Biochemist: The target is recombination protein RecR, with this sequence: MKNSPTVEKLIESFTLLPGVGKKTAERYTFFLINQKNKNKILYLSKHLKELVNNIKSCNICGYITEKNICNFCSDSQRDHSTIMIVADNRDVYCFEKINHYHGLYHILGGLIDFSRCIKPENLNFNSLKDRLKTIKEIIIATNSTLEGEITATYSKKFLKKYLKDEKIKITKLAYGIPIGLDFNYLDEKTLCNAINNRNNFKGENE

The starting minibinder is: STPEERNDRRRRRAMEGRLDELDRLPDDREVLRYLRELAEFLYEFFDDPRAKRIFMRKARRMLLRVKPESAEPKRRFEEVIEQLS

Backbone model:
Amino acid sequence: MKNSPTVEKLIESFTLLPGVGKKTAERYTFFLINQKNKNKILYLSKHLKELVNNIKSCNICGYITEKNICNFCSDSQRDHSTIMIVADNRDVYCFEKINHYHGLYHILGGLIDFSRCIKPENLNFNSLKDRLKTIKEIIIATNSTLEGEITATYSKKFLKKYLKDEKIKITKLAYGIPIGLDFNYLDEKTLCNAINNRNNFKGENE
Amino acid sequence: STPEERNDRRRRRAMEGRLDELDRLPDDREVLRYLRELAEFLYEFFDDPRAKRIFMRKARRMLLRVKPESAEPKRRFEEVIEQLS
Repeated sequence: MKNSPTVEKLIESFTLLPGVGKKTAERYTFFLINQKNKNKILYLSKHLKELVNNIKSCNICGYITEKNICNFCSDSQRDHSTIMIVADNRDVYCFEKINHYHGLYHILGGLIDFSRCIKPENLNFNSLKDRLKTIKEIIIATNSTLEGEITATYSKKFLKKYLKDEKIKITKLAYGIPIGLDFNYLDEKTLCNAINNRNNFKGENE
Repeated sequence: STPEERNDRRRRRAMEGRLDELDRLPDDREVLRYLRELAEFLYEFFDDPRAKRIFMRKARRMLLRVKPESAEPKRRFEEVIEQLS
């Protein structure tokens, strides 16, 4: 089928979204074409532009923010001696929602994933070096997928490289969590238990 | 069991599951690339001999199913795992 170049470019653009193939992208595109009120479309376009222009990563932890330093890293009431390493900004939302963790975060921006060619250098590991000076505990909070386990293992080795003779505790969340499940599918109690029962992860400095 | 043993077991189960998914994929080139990258990671980062043995057993079975037109990528992978052994 030959669509106009404008239509084809939008179809292609929608396929950037996870779970959206060509058929779904066509459906979304023609839904937009058929809208009587074009202002809703322009409003969507404006917000996509604002996302690009205004959203950046915290210079310290990588969390999504409109500032140079996010509200967690600048919050003096938080426990700055504890960092939780998470894959994604959405993981932070899950842990904040249960109001059980009061340390800082470090957002990797993903998981090591050989099927998608995502390697450690594509993730936010380097900035972690500068954060280790006053830390008492680092909690590795990646999920139970192979990618999550690979990332947890690499994170520990990376930390050991830069945590010379210091007695910093490296822990990993305890599970009840089903293998392969994202944190956003878990209820509050399960996440609290995962934090409360977190375990020493091989090579703890003692 | 210790927390370390539980973590190791969890990782082994996650790896076994992913290898079973790969075994169902039709594209030998992508499967072989994935296996090579995982092998290199296991040997550099995992201090878990049982995980390495499970990986090797499953990888060798998968290599038997590689199509004849993929013989060169298969040979390259075999060379890599021999060096890592």

Structural biologist: All the structures and binding changes here are computed predictions, not measurements.

Biochemist: What does p.Tyr34Ile do in the binder's second helix?

Structural biologist: The modelled interaction probably gets weaker, so the starting design remains the parent sequence. Both side chains rest against target Phe114 and Ser115, leaving no clear explanation in the contacts.

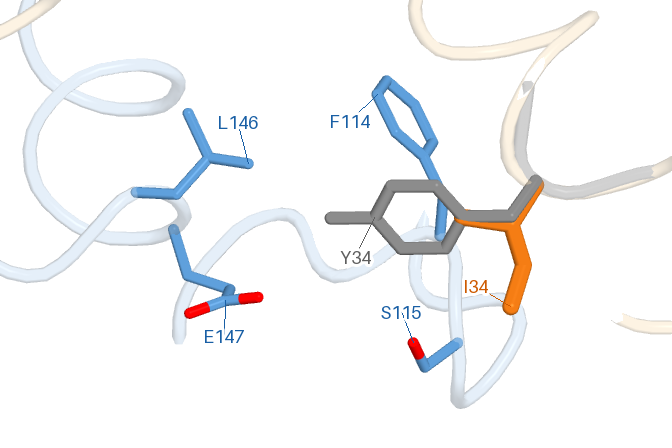
Binder p.Tyr34Ile, with the old side chain gray, the new one orange, and target Phe114, Ser115, Leu146 and Glu147 blue. Each close-up shows one of several predicted models, with close polar atoms joined by dashes; the text goes by what most predictions agree on, which may be fewer bonds.

Biochemist: And p.Pro3Ser, p.Asn7Trp and p.Ala14Phe together, in the first helix?

Structural biologist: They make the modelled interaction far weaker and are dropped. In the parent sequence, Pro3 touches target Asn199, Ala14 meets target Leu146, and Asn7 makes only glancing contact. The variant cannot be placed reliably. Crowding by the new rings is plausible, but no single mutation can be blamed.

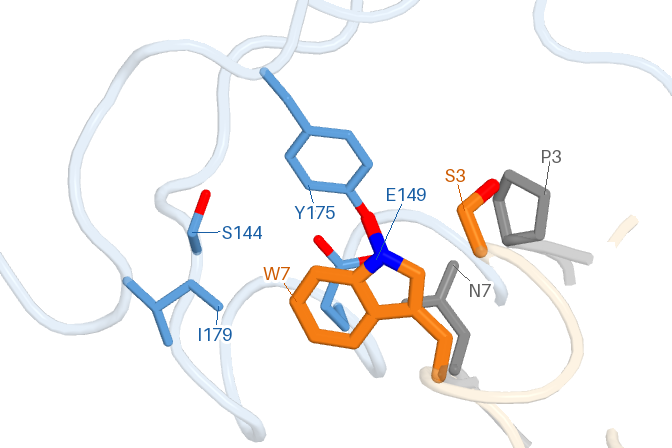
Binder p.Asn7Trp and p.Pro3Ser, parent overlaid, with target Ser144, Glu149, Tyr175 and Ile179.

Biochemist: What about p.Glu37Trp in the second helix?

Structural biologist: The modelled interaction gets much weaker, so Glu37 stays. Glutamate lies against target Phe114, whereas tryptophan meets target Lys119 and Pro120. The binder shifts, and its Arg10 and Arg11 lose contact with target Glu149, suggesting that the bulky ring fits the original arrangement poorly.

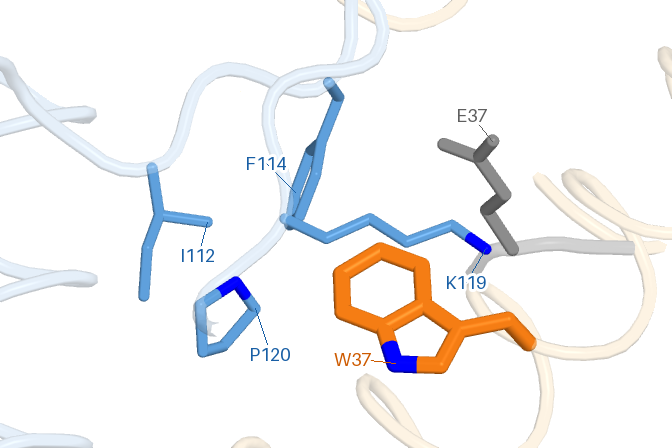
Binder p.Glu37Trp with target Ile112, Phe114, Lys119 and Pro120.

Biochemist: Suppose p.Glu37Trp comes with p.Ala14Val and p.Phe41Val?

Structural biologist: Again the modelled interaction is far weaker, and none is kept. Binder Phe41, in the second helix, normally spans target Phe114, Ile150, Thr153 and Tyr154. Valine may leave that largely hydrophobic patch underfilled, but the variant's placement is uncertain, and p.Glu37Trp is already damaging alone.

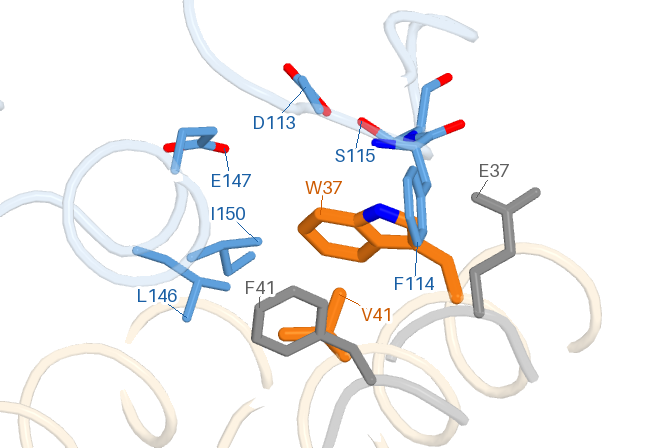
Binder p.Phe41Val and p.Glu37Trp, parent overlaid, with target residues including Phe114, Leu146 and Ile150.

Biochemist: How does p.Arg10Trp fare in the first helix?

Structural biologist: It weakens the modelled interaction sharply, so Arg10 remains. Arginine lies against target Glu149 and Tyr175, despite the nearby positive charge of target Lys172. With tryptophan, no dependable binding arrangement emerges. This partly charged surface may prefer a flexible, polar side chain.

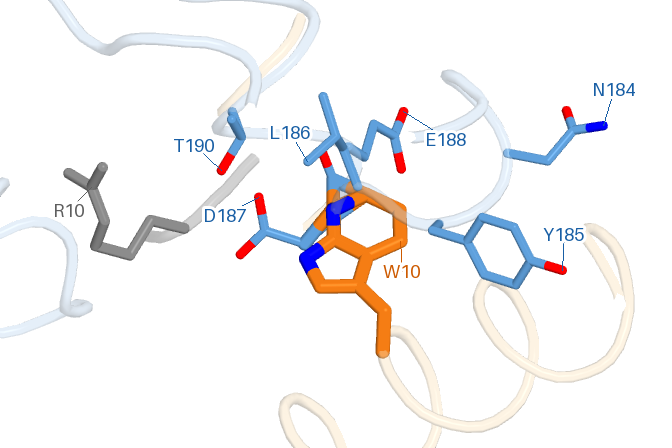
Binder p.Arg10Trp, parent overlaid, with target residues including Tyr185, Leu186 and Glu188.

Biochemist: What happens with p.Arg11Phe, p.Leu22Tyr and p.Phe45Tyr?

Structural biologist: The modelled interaction gets stronger, and this variant becomes the parent sequence. In the first helix, Arg11 touches target Glu149 and hydrogen-bonds to Thr153, but sits near the target's positive Lys202. Phe11 instead nestles against target Leu146, Glu149 and Ile150, plausibly covering hydrophobic surface while removing repulsion.

Further along, Tyr22 hydrogen-bonds to target Ser115, where leucine has no consistent contact. In the second helix, Tyr45 keeps phenylalanine's contacts with target Tyr154 and Lys157. The gain belongs to the three mutations as a group.

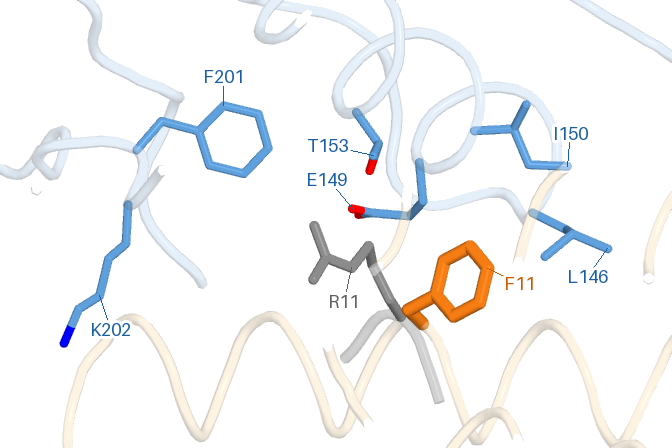
Binder p.Arg11Phe with target residues including Leu146, Glu149, Ile150 and Thr153.

Biochemist: Does p.Glu44Asp, in the second helix, change anything?

Structural biologist: The modelled interaction stays about the same, and Glu44 is retained. Glutamate only grazes target Lys157, while Asp44 makes a backbone hydrogen bond with it. Binder Tyr22 loses its bond to target Ser115, so the changes may offset each other.

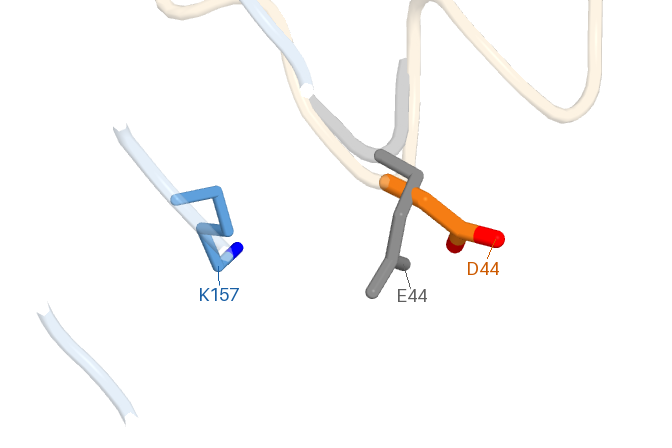
Binder p.Glu44Asp with target Lys157.

Biochemist: And p.Glu37Asp?

Structural biologist: There is little change in the modelled interaction, so the parent sequence stands. Both acids touch target Phe114. Shortening this side chain appears to be tolerated, unlike replacing it with tryptophan.

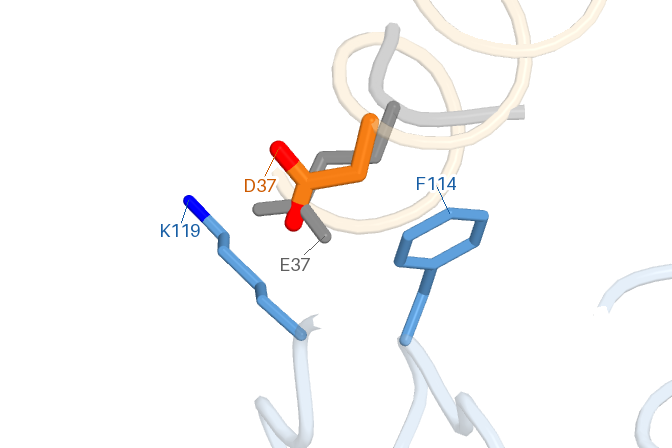
Binder p.Glu37Asp with target Phe114 and Lys119.

Biochemist: What about p.Met15Gln in the first helix?

Structural biologist: The modelled interaction becomes far weaker, so Met15 stays. Methionine merely brushes target Leu146, yet the glutamine variant has no reliable placement. A polar amide may be unwelcome beside leucine, though so light a contact does not explain so large an effect.

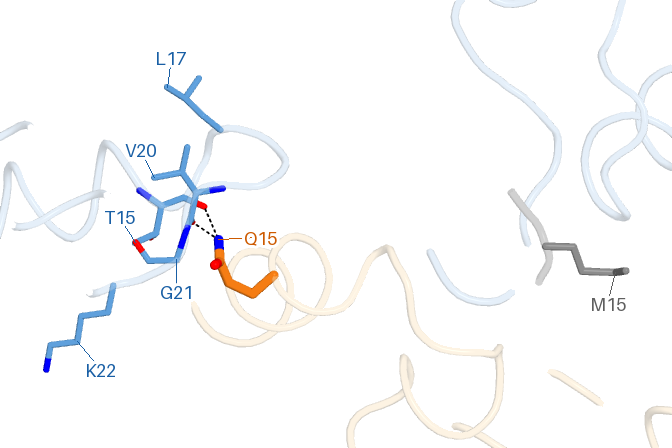
Binder p.Met15Gln, parent overlaid, with target residues including Thr15, Leu17 and Val20.

Biochemist: How does p.Tyr34Val compare with the parent sequence?

Structural biologist: It leaves the modelled interaction essentially level and is not adopted. Tyrosine reaches target Phe114 and Ser115, while the smaller valine keeps only Ser115. The ring seems dispensable in this background.

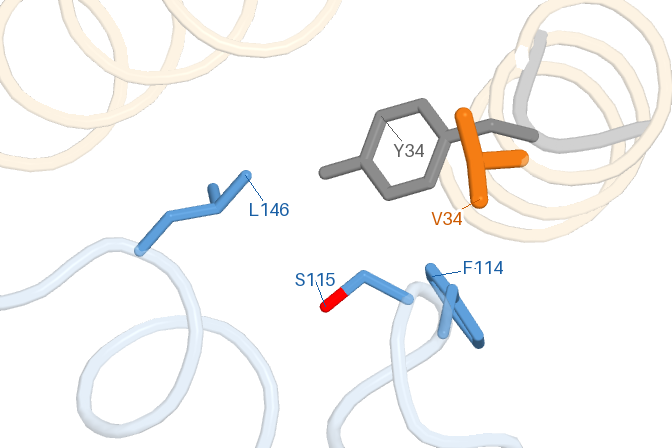
Binder p.Tyr34Val with target Phe114, Ser115 and Leu146.

Biochemist: And p.Tyr34Ile on the current parent sequence?

Structural biologist: Here the modelled interaction gets slightly stronger, and Ile34 is carried forward. One carbon larger than valine, it retains both of tyrosine's target partners, Phe114 and Ser115. The same mutation is probably unfavorable in the starting design, so its effect may depend on neighboring residues, though the contacts do not show how.

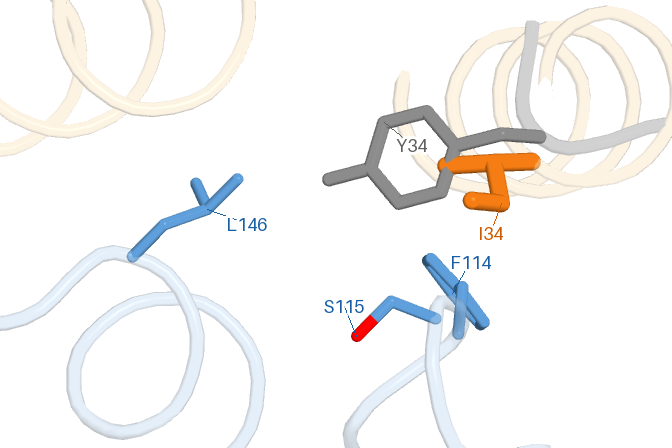
Binder p.Tyr34Ile with target Phe114, Ser115 and Leu146.

Biochemist: What do p.Glu4Asp, p.Ala14Arg and p.Tyr45Glu do together?

Structural biologist: They weaken the modelled interaction and are set aside. Near the binder's N-terminus, Asp4 trades glutamate's salt bridge with target Lys156 for a hydrogen bond to the backbone of target Lys202. Arg14 keeps alanine's contact with target Leu146, adds Thr145 and Ile179, and hydrogen-bonds to Ser144. Binder Glu45 forms a salt bridge with target Lys157 but loses Tyr154. Lost aromatic packing or the cost of burying charge could outweigh the new bonds, but these effects cannot be separated.

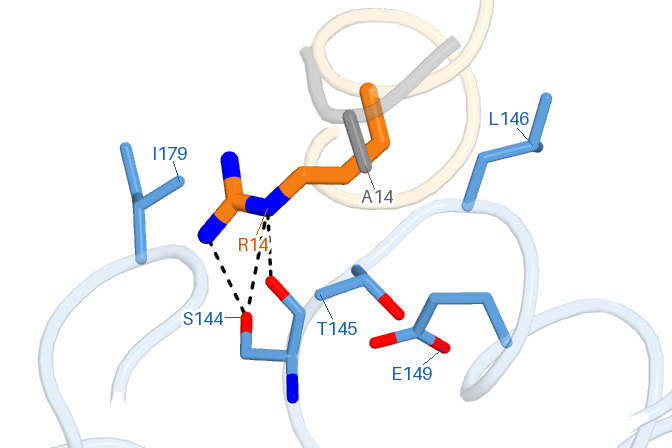
Binder p.Ala14Arg with target residues including Ser144, Thr145, Leu146 and Ile179.

Biochemist: How about p.Asp8Asn, p.Tyr22Leu and p.Glu44Asp?

Structural biologist: The modelled interaction holds roughly steady, and the parent sequence is unchanged. Binder position 8, in the first helix, has no lasting contact either way. Leu22 gives up tyrosine's faint contacts with target Ser115, Leu146 and Glu147, while either acid at binder position 44 makes a backbone hydrogen bond with target Lys157. This suggests that Tyr22 is not essential here.

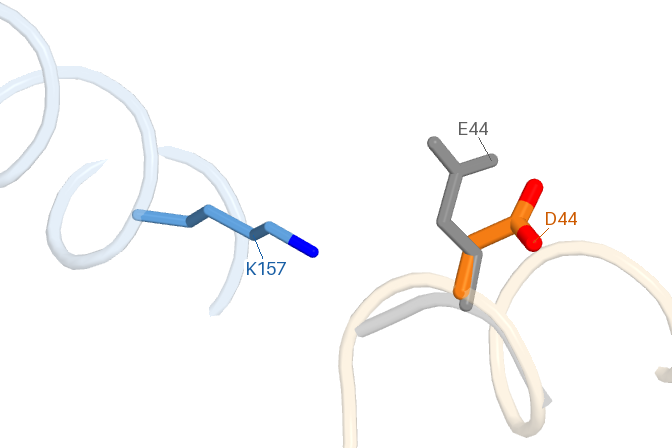
Binder p.Glu44Asp beside target Lys157.

Biochemist: What does p.Phe46Val do in the loop after the second helix?

Structural biologist: It makes the modelled interaction slightly stronger and is kept. Either side chain only skims target Thr153. Elsewhere, binder Glu4 gains a salt bridge with target Lys202, and binder Phe41 regains contact with target Tyr154, so the benefit may be indirect.

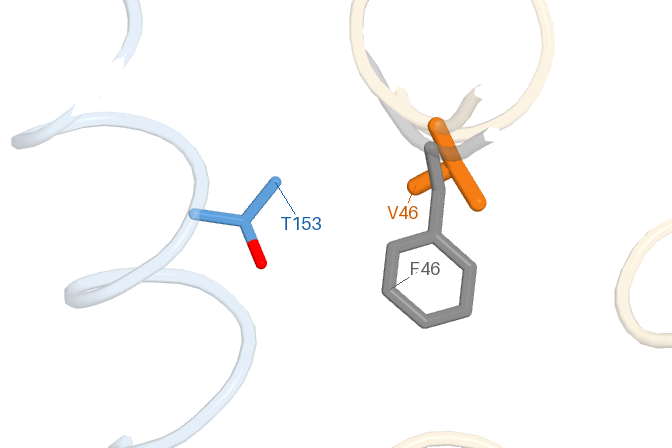
Binder p.Phe46Val with target Thr153.

Biochemist: Which variant ranks highest overall?

Structural biologist: The one carrying p.Arg11Phe, p.Leu22Tyr, p.Tyr34Ile, p.Phe45Tyr and p.Phe46Val. Its modelled interaction is far stronger than the starting design's, and its interface is confidently predicted. Its sequence is: STPEERNDRRFRRAMEGRLDEYDRLPDDREVLRILRELAEFLYEYVDDPRAKRIFMRKARRMLLRVKPESAEPKRRFEEVIEQLS

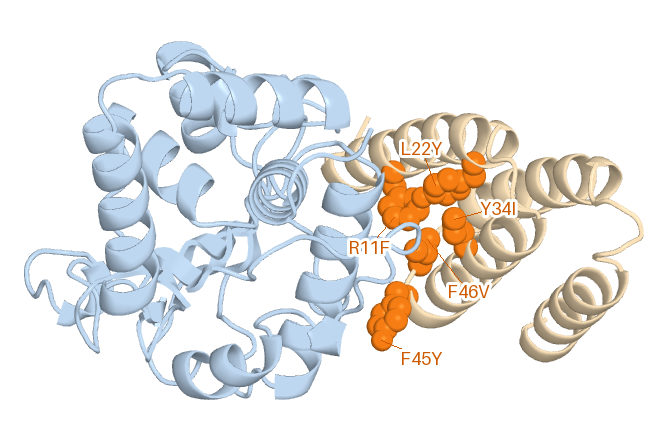
The whole final complex, with the target pale blue, the binder pale orange, and side chains that differ from the start as orange spheres.

Biochemist: So what does RecR want from a binder?

Structural biologist: The predictions favor hydrophobic coverage from two helices. On the first, Phe11, the small Ala14 and Met15 gather around target Leu146, flanked by Arg10 against target Tyr175 and Arg18 in a salt bridge with target Glu147. On the second, Ile34, Leu38 and Phe41 cover target Phe114, while the aromatic rings at 41 and 45 meet target Tyr154. Either acid suits binder positions 37 and 44, and valine suffices at 46.

They disfavor tryptophan at binder positions 10 and 37, and glutamine at 15. Enlarging Ala14 or removing the rings at 41 or 45 also looks risky, although that evidence comes only from combined mutations.